# Designing a minibinder against sulredoxin

Target, archaeal sulredoxin: MGFEKVCKVLDIKNGTMKKFEIGGKEILISNIDGKYYAINNKCTHRNGDLSQGKLEGNIVTCPKHGSKFDITTGKVLSGPKIPLLKLKINDEERYEIKIEEDFLYVKI

Starting binder: MIKKLERLIRKQRKVFNELLYYSKNGPGGPYKHKTRKEAFEMAEDVAMEIGLNLKELKRLKKKKALQ

This is the structural model for those sequences.
């Protein structure tokens, strides 16, 4: 009902992430050790494209200013890297994933 | 307290001026991997914080004058 078909499970390899446009939203989907997670793709600091950042374990680093998020939960681990400033930023929204047969679905 | 905050604001102004320079003139120095827009966005964040610190500084000076 609220689940949208996204891609094949095999389209997202272990240790990688991919951006998808679903229902007018940018969704970042990751495969971490065979488990799949979905969070909002736009960095909460200044809308950086998280899919163009670095994924190291569970940690995605925004390419704009280096904000770090836990990709499995969407929670902020650290804010943007700006000299002499500790800016608080919001967590990324997390989305529910369902796998049926060979396909991933995301609840919008 | 007051002197520490004044020192911080002075340092933040230097950072702001540097970021603004690179936002206008293109990547360089410590921001060689940042676009002009990204440097400008950082400058905006620093300017906002300077404003907040200036308000706090005014509050602290007023409080000290009443003691």

Every structure and effect on binding described here is computed, not measured in an experiment.

## Design 1

Are Q12V and K34Y tolerated without loss of predicted affinity? No, much of it is lost. In the starting binder, which serves as the parent, Gln12 in helix 1 rests against target Leu84 and hydrogen-bonds to its backbone, while loop residue Lys34 bonds to the backbone of target Lys64. Valine cannot form the glutamine's hydrogen bond, but the variant has no reliable placement, so the cause is uncertain.

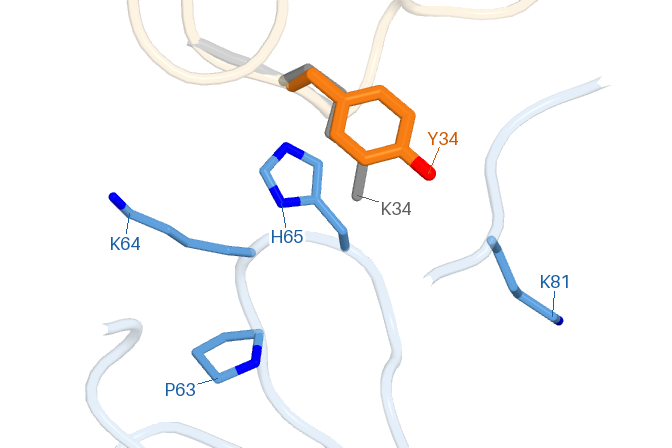
K34Y overlaid on the parent's pose near target Pro63, Lys64, His65 and Lys81, with the old side chain gray, the new one orange and target residues blue. Dashes in these pictures mark polar contacts in a single prediction; the discussion ignores those that don't recur across predictions.

## Design 2

Is the R36S, E38F variant predicted to bind more strongly or more weakly than the parent? Far more weakly. In the parent's helix 2, Arg36 makes no lasting contact, whereas Glu38 lies against target Lys64 and His65 and hydrogen-bonds to His65 through its own backbone. Phenylalanine may be too bulky here, though no dependable complex emerges to show it.

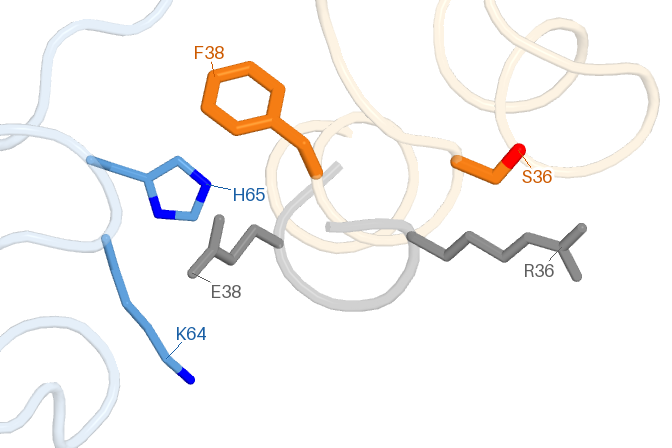
E38F and R36S, with target Lys64 and His65.

## Design 3

Is the K37E, M48Q variant expected to be worse at binding than the parent? No, it is predicted to be better. Binder Lys37 in helix 2 holds a positive charge near target Lys64, and glutamate turns that repulsion into a salt bridge. Neither residue at binder position 48 steadily touches the target, so the charge reversal is the likelier cause. Both substitutions carry forward in the new parent.

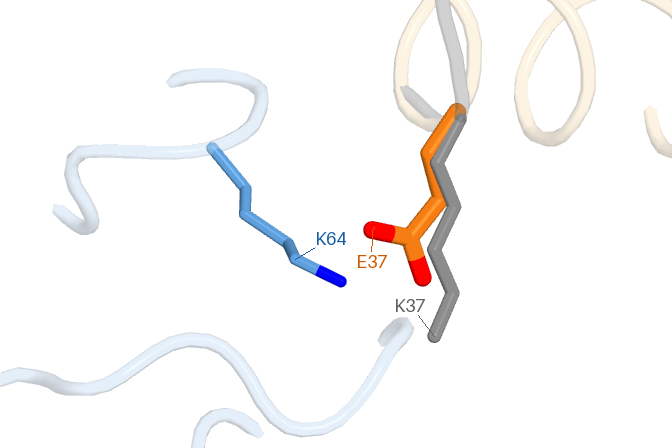
K37E, with target Lys64.

## Design 4

Do Y31L, E38D, E41Q and D45W make the modelled association less stable? Yes, far less stable. The parent's loop residue Tyr31 touches target Pro83, and its Glu41 forms a salt bridge with target Lys64. Its Asp45 hydrogen-bonds to target His45 and pairs with target Arg46. Removing these charges while shortening binder Glu38 plausibly disrupts the polar interface, but the variant cannot be placed reliably.

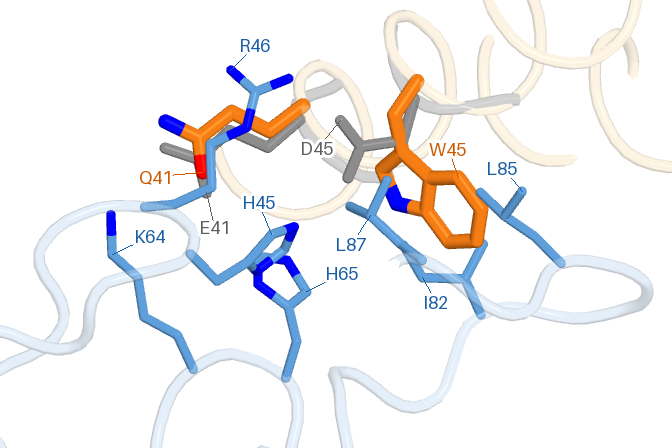
D45W and E41Q overlaid on the parent's pose, with target residues including His45, Arg46, Lys64 and Ile82.

## Design 5

Can the binder take N17K and E38V without losing predicted affinity? No, it falls. Binder position 17 in helix 1 has no steady contact before or after. Val38 keeps the glutamate's packing and its hydrogen bond to target His65, which needs only the binder's backbone. The backbone bond from binder Glu41 to target Arg46 disappears, although that need not explain the decline.

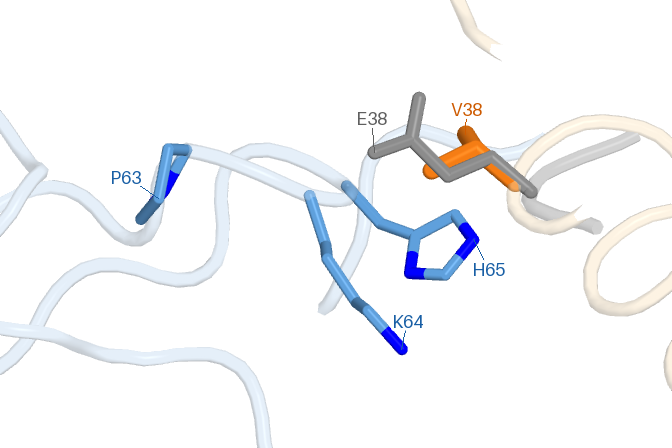
E38V, with target Pro63, Lys64 and His65.

## Design 6

Which better describes the prediction for K3E, K4E, E38L and E49D: a stronger binder or a weaker one? A much weaker one. The parent's Lys3 and Lys4 in helix 1 do not engage the target, but its Glu38 does, and its Glu49 leans on target Leu85. The latter positions are the more obvious suspects, though without a trustworthy pose neither can be blamed.

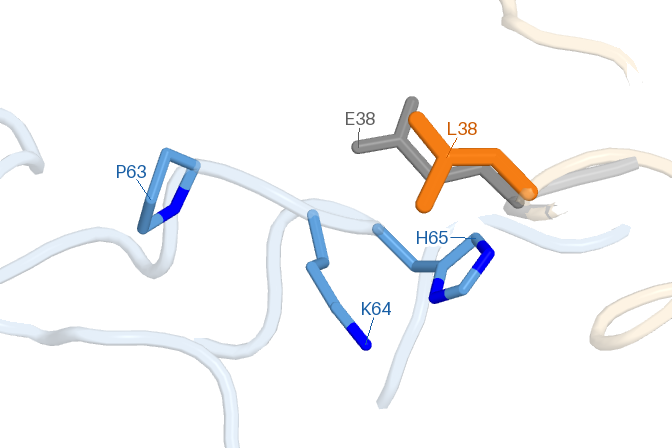
E38L, with target Pro63, Lys64 and His65.

## Design 7

Is the Y31R, D45E variant computed to bind worse than the parent? Yes, far worse, and it finds no convincing position. Arginine puts a charge where binder Tyr31 meets the nonpolar target Pro83. Glutamate keeps the charge of binder Asp45 but is longer, which may spoil the fit with target His45 and Arg46. Either substitution could be responsible.

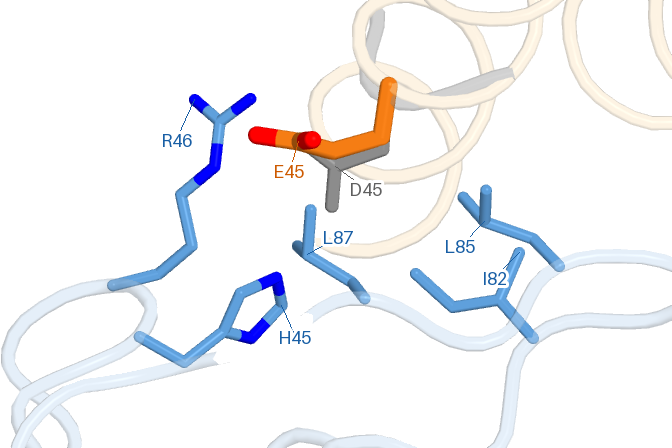
D45E overlaid on the parent's pose, with target His45, Arg46, Ile82, Leu85 and Leu87.

## Design 8

Do E38V, A39I, E49G and L52R destabilize the predicted association? No, it becomes far more stable, and this design becomes the parent. Binder Val38 preserves the contacts with target Lys64 and His65, while Ile39, like the alanine, makes no steady contact. Binder Gly49 only grazes target Leu85, and Arg52 newly brushes target Leu85 and Leu87.

Elsewhere, binder Glu41 gains packing against target Lys64, and binder Met42 against target Pro83, while the hydrogen bonds from binder Lys34 and the Glu41 backbone vanish. Helix 2 may sit more snugly. Since E38V also appears in the less favorable design 5, the gain probably depends on its companions.

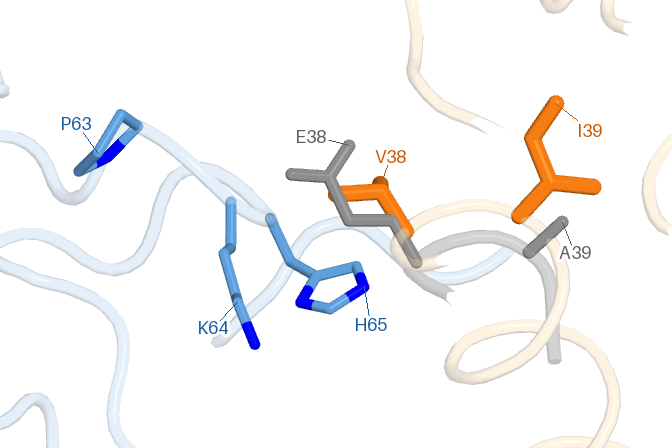
E38V and A39I, with target Pro63, Lys64 and His65.

## Design 9

Are Q12E and E41P tolerated with predicted affinity intact? No, it drops sharply, leaving no reliable pose. Proline removes the charge that binder Glu41 offers target Lys64 and probably distorts helix 2 where it meets target Arg46 and His65. Q12E may add to the cost by placing a charge against the nonpolar target Leu84.

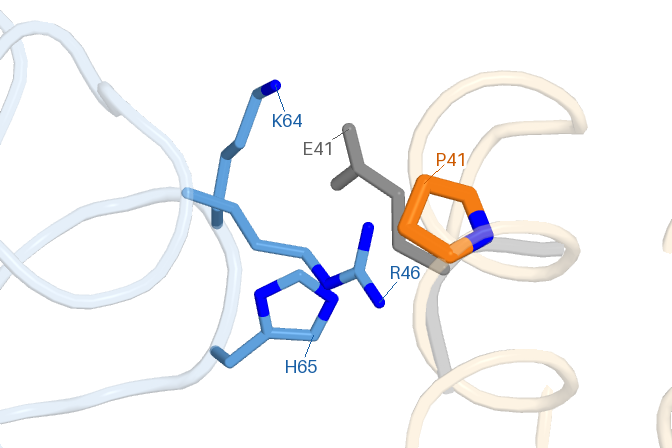
E41P overlaid on the parent's pose, with target Arg46, Lys64 and His65.

## Design 10

Do E37N, V38I, E41Q and Q48H give a stronger or a weaker modelled binder? A far weaker one. Binder Ile38 retains the valine's contacts, and His48 gives up only a glancing touch on target Arg46. The neutral Asn37 and Gln41, however, lose the binder's salt bridges to target Lys64, suggesting that polarity cannot stand in for charge here.

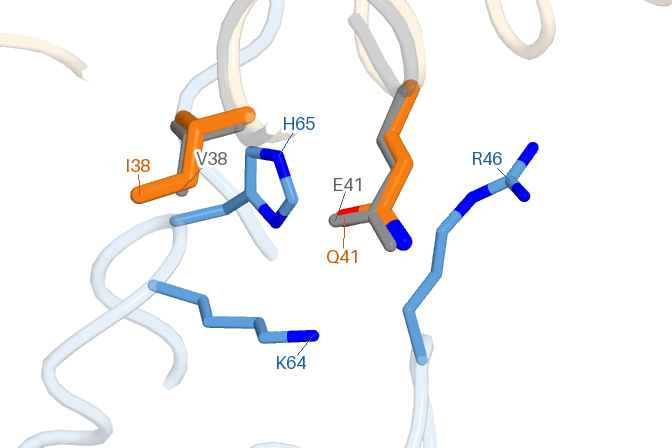
E41Q and V38I, with target Arg46, Lys64 and His65.

## Design 11

Is predicted binding worse with V38E, Q48M, G49N and E56K? Yes, much worse. The binder adopts a different pose, in which its Met48 lies against target His65 and Ile82 and its residue 38 loses hold of target Lys64 and His65. Binder Asn49 and Lys56 make no lasting contact. The methionine's new packing apparently cannot make up for the lost arrangement.

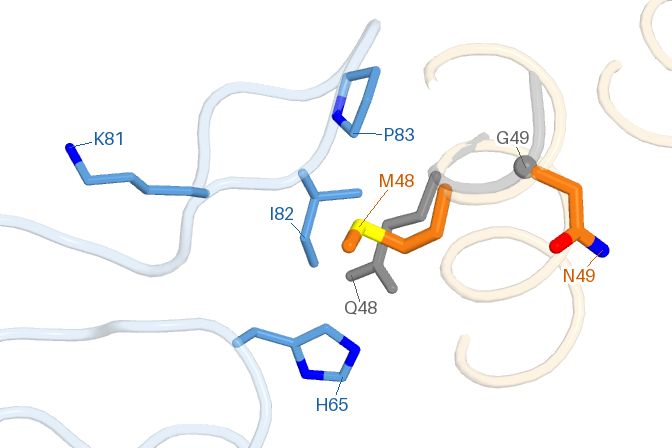
Q48M and G49N, with the parent overlaid on the new pose beside target His65, Lys81, Ile82 and Pro83.

## Design 12

Do G49V and R52K make the computed complex less stable? Yes, it loses stability. Binder Val49 and Val46 now press against target Leu85, but Lys52 lacks the arginine's light touch on target Leu85 and Leu87, and binder Met42 leaves target Pro83. Filling the space at the glycine may shift the helix away from more useful packing.

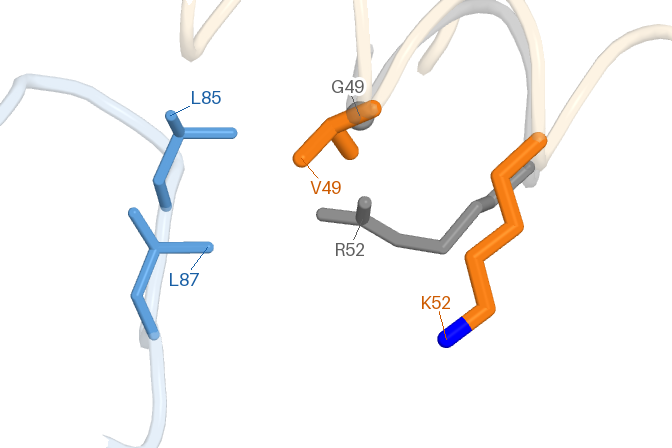
G49V and R52K, with target Leu85 and Leu87.

## Design 13

Does the binder tolerate Y31D and Q48V at no cost in expected affinity? No, the prediction worsens. The parent's Tyr31 skims target Pro83 and its Gln48 skims target Arg46, and neither replacement keeps that contact. Such faint contacts explain little, and valine's low preference for helices may also matter.

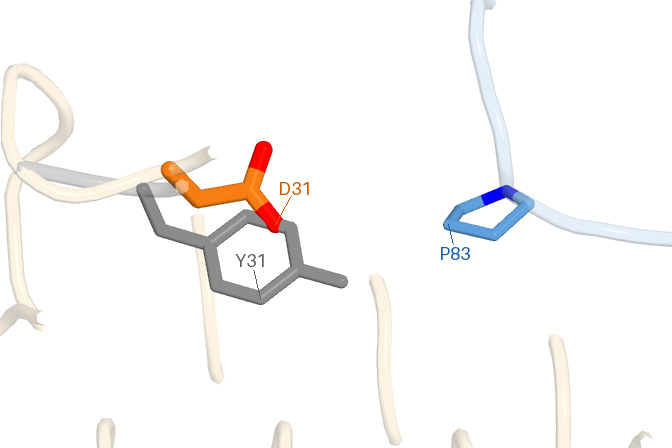
Y31D, with target Pro83.

## Design 14

With V38D, M42W, E44Q and Q48D, is the binder predicted to be stronger or weaker? Far weaker, despite new contacts. Binder Asp38 adds a salt bridge to target Lys64, and binder Trp42 adds packing and a hydrogen bond to the backbone of target Lys81. Binder Gln44 trades a salt bridge with target Arg46 for a hydrogen bond, while residue 48 still only grazes that arginine. The contacts do not readily explain so large a drop, though the lost charge pair or the cost of burying aspartate may contribute.

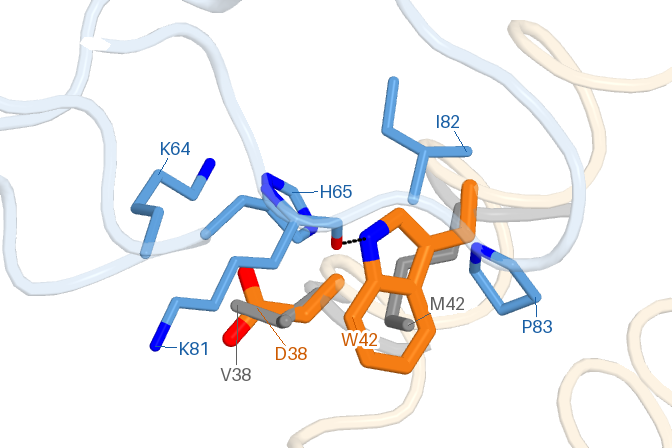
M42W and V38D, with target Lys64, His65, Lys81, Ile82 and Pro83.

## Design 15

Is the L8I, K11R, E37R, E44T variant a worse binder in the prediction? Yes, by a wide margin. In binder helix 1, Ile8 loses a faint contact with target Leu84 as Arg11 gains a firmer one. The likelier damage lies in helix 2, where Arg37 replaces attraction to target Lys64 with repulsion, and Thr44 touches target Arg46 without the glutamate's salt bridge.

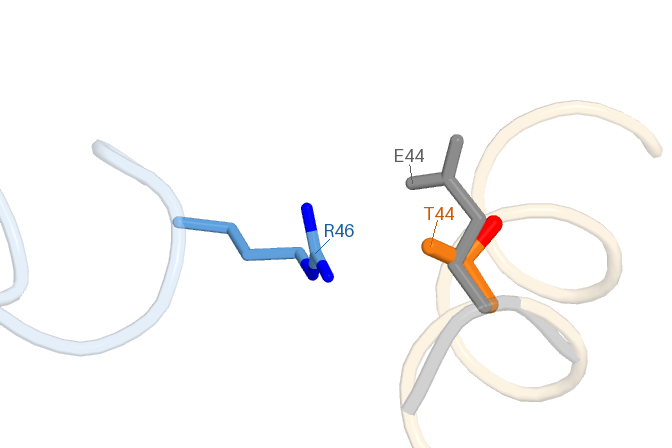
E44T, with target Arg46.

## Design 16

Do V15L, E37R, V38L and V46A lower the modelled stability of the association? Yes, greatly. Binder Leu15 still meets target Pro83 and Leu84, but Ala46 sheds slight contacts with target Ile82 and Pro83. Binder Arg37 loses the salt bridge to target Lys64, and Leu38 loses its backbone bond to target His65. Binder Gln12, Glu41 and Met42 also lose some packing, suggesting a general loosening.

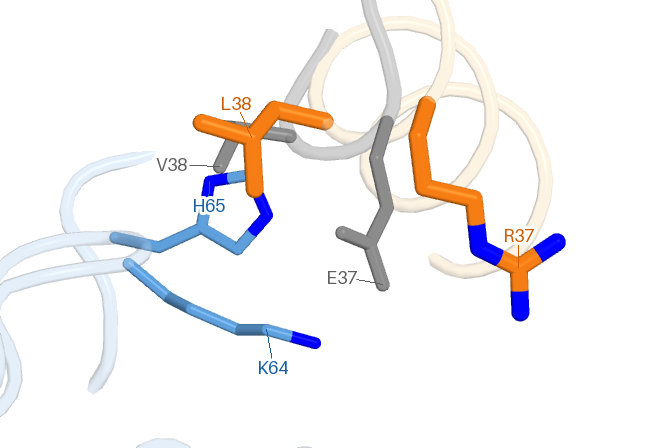
V38L and E37R, with target Lys64 and His65.

## What the target wants from a binder

Design 8 is the best overall, with far better predicted binding than the start. It carries K37E, E38V, A39I, M48Q, E49G and L52R.

Final binder: MIKKLERLIRKQRKVFNELLYYSKNGPGGPYKHKTREVIFEMAEDVAQGIGRNLKELKRLKKKKALQ

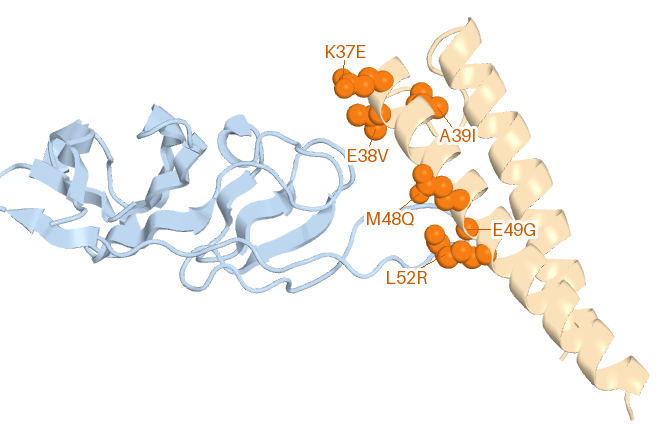
The final complex, with the target pale blue, the binder pale orange and side chains that differ from the start as orange spheres.

The predictions favor an acidic face on binder helix 2, set against the target's loops: Glu37 and Glu41 for target Lys64, and Glu44 and Asp45 for target Arg46, with Asp45 also bonding to target His45. They pair this with moderately sized nonpolar side chains: binder Val38, whose backbone bonds to target His65, and binder Met42 against target His65, Ile82 and Pro83. From helix 1, Val15 covers target Pro83 and Leu84, and Gln12 hydrogen-bonds to the Leu84 backbone. Binder Val38, Ile39, Gly49 and Arg52 are favored as a set.

The predictions disfavor designs that neutralize or reverse the acidic face, put proline in helix 2, or add bulk at binder positions 38, 42, 45 or 49, even when new contacts appear. Because every design combines substitutions, each preference at a single position remains an inference.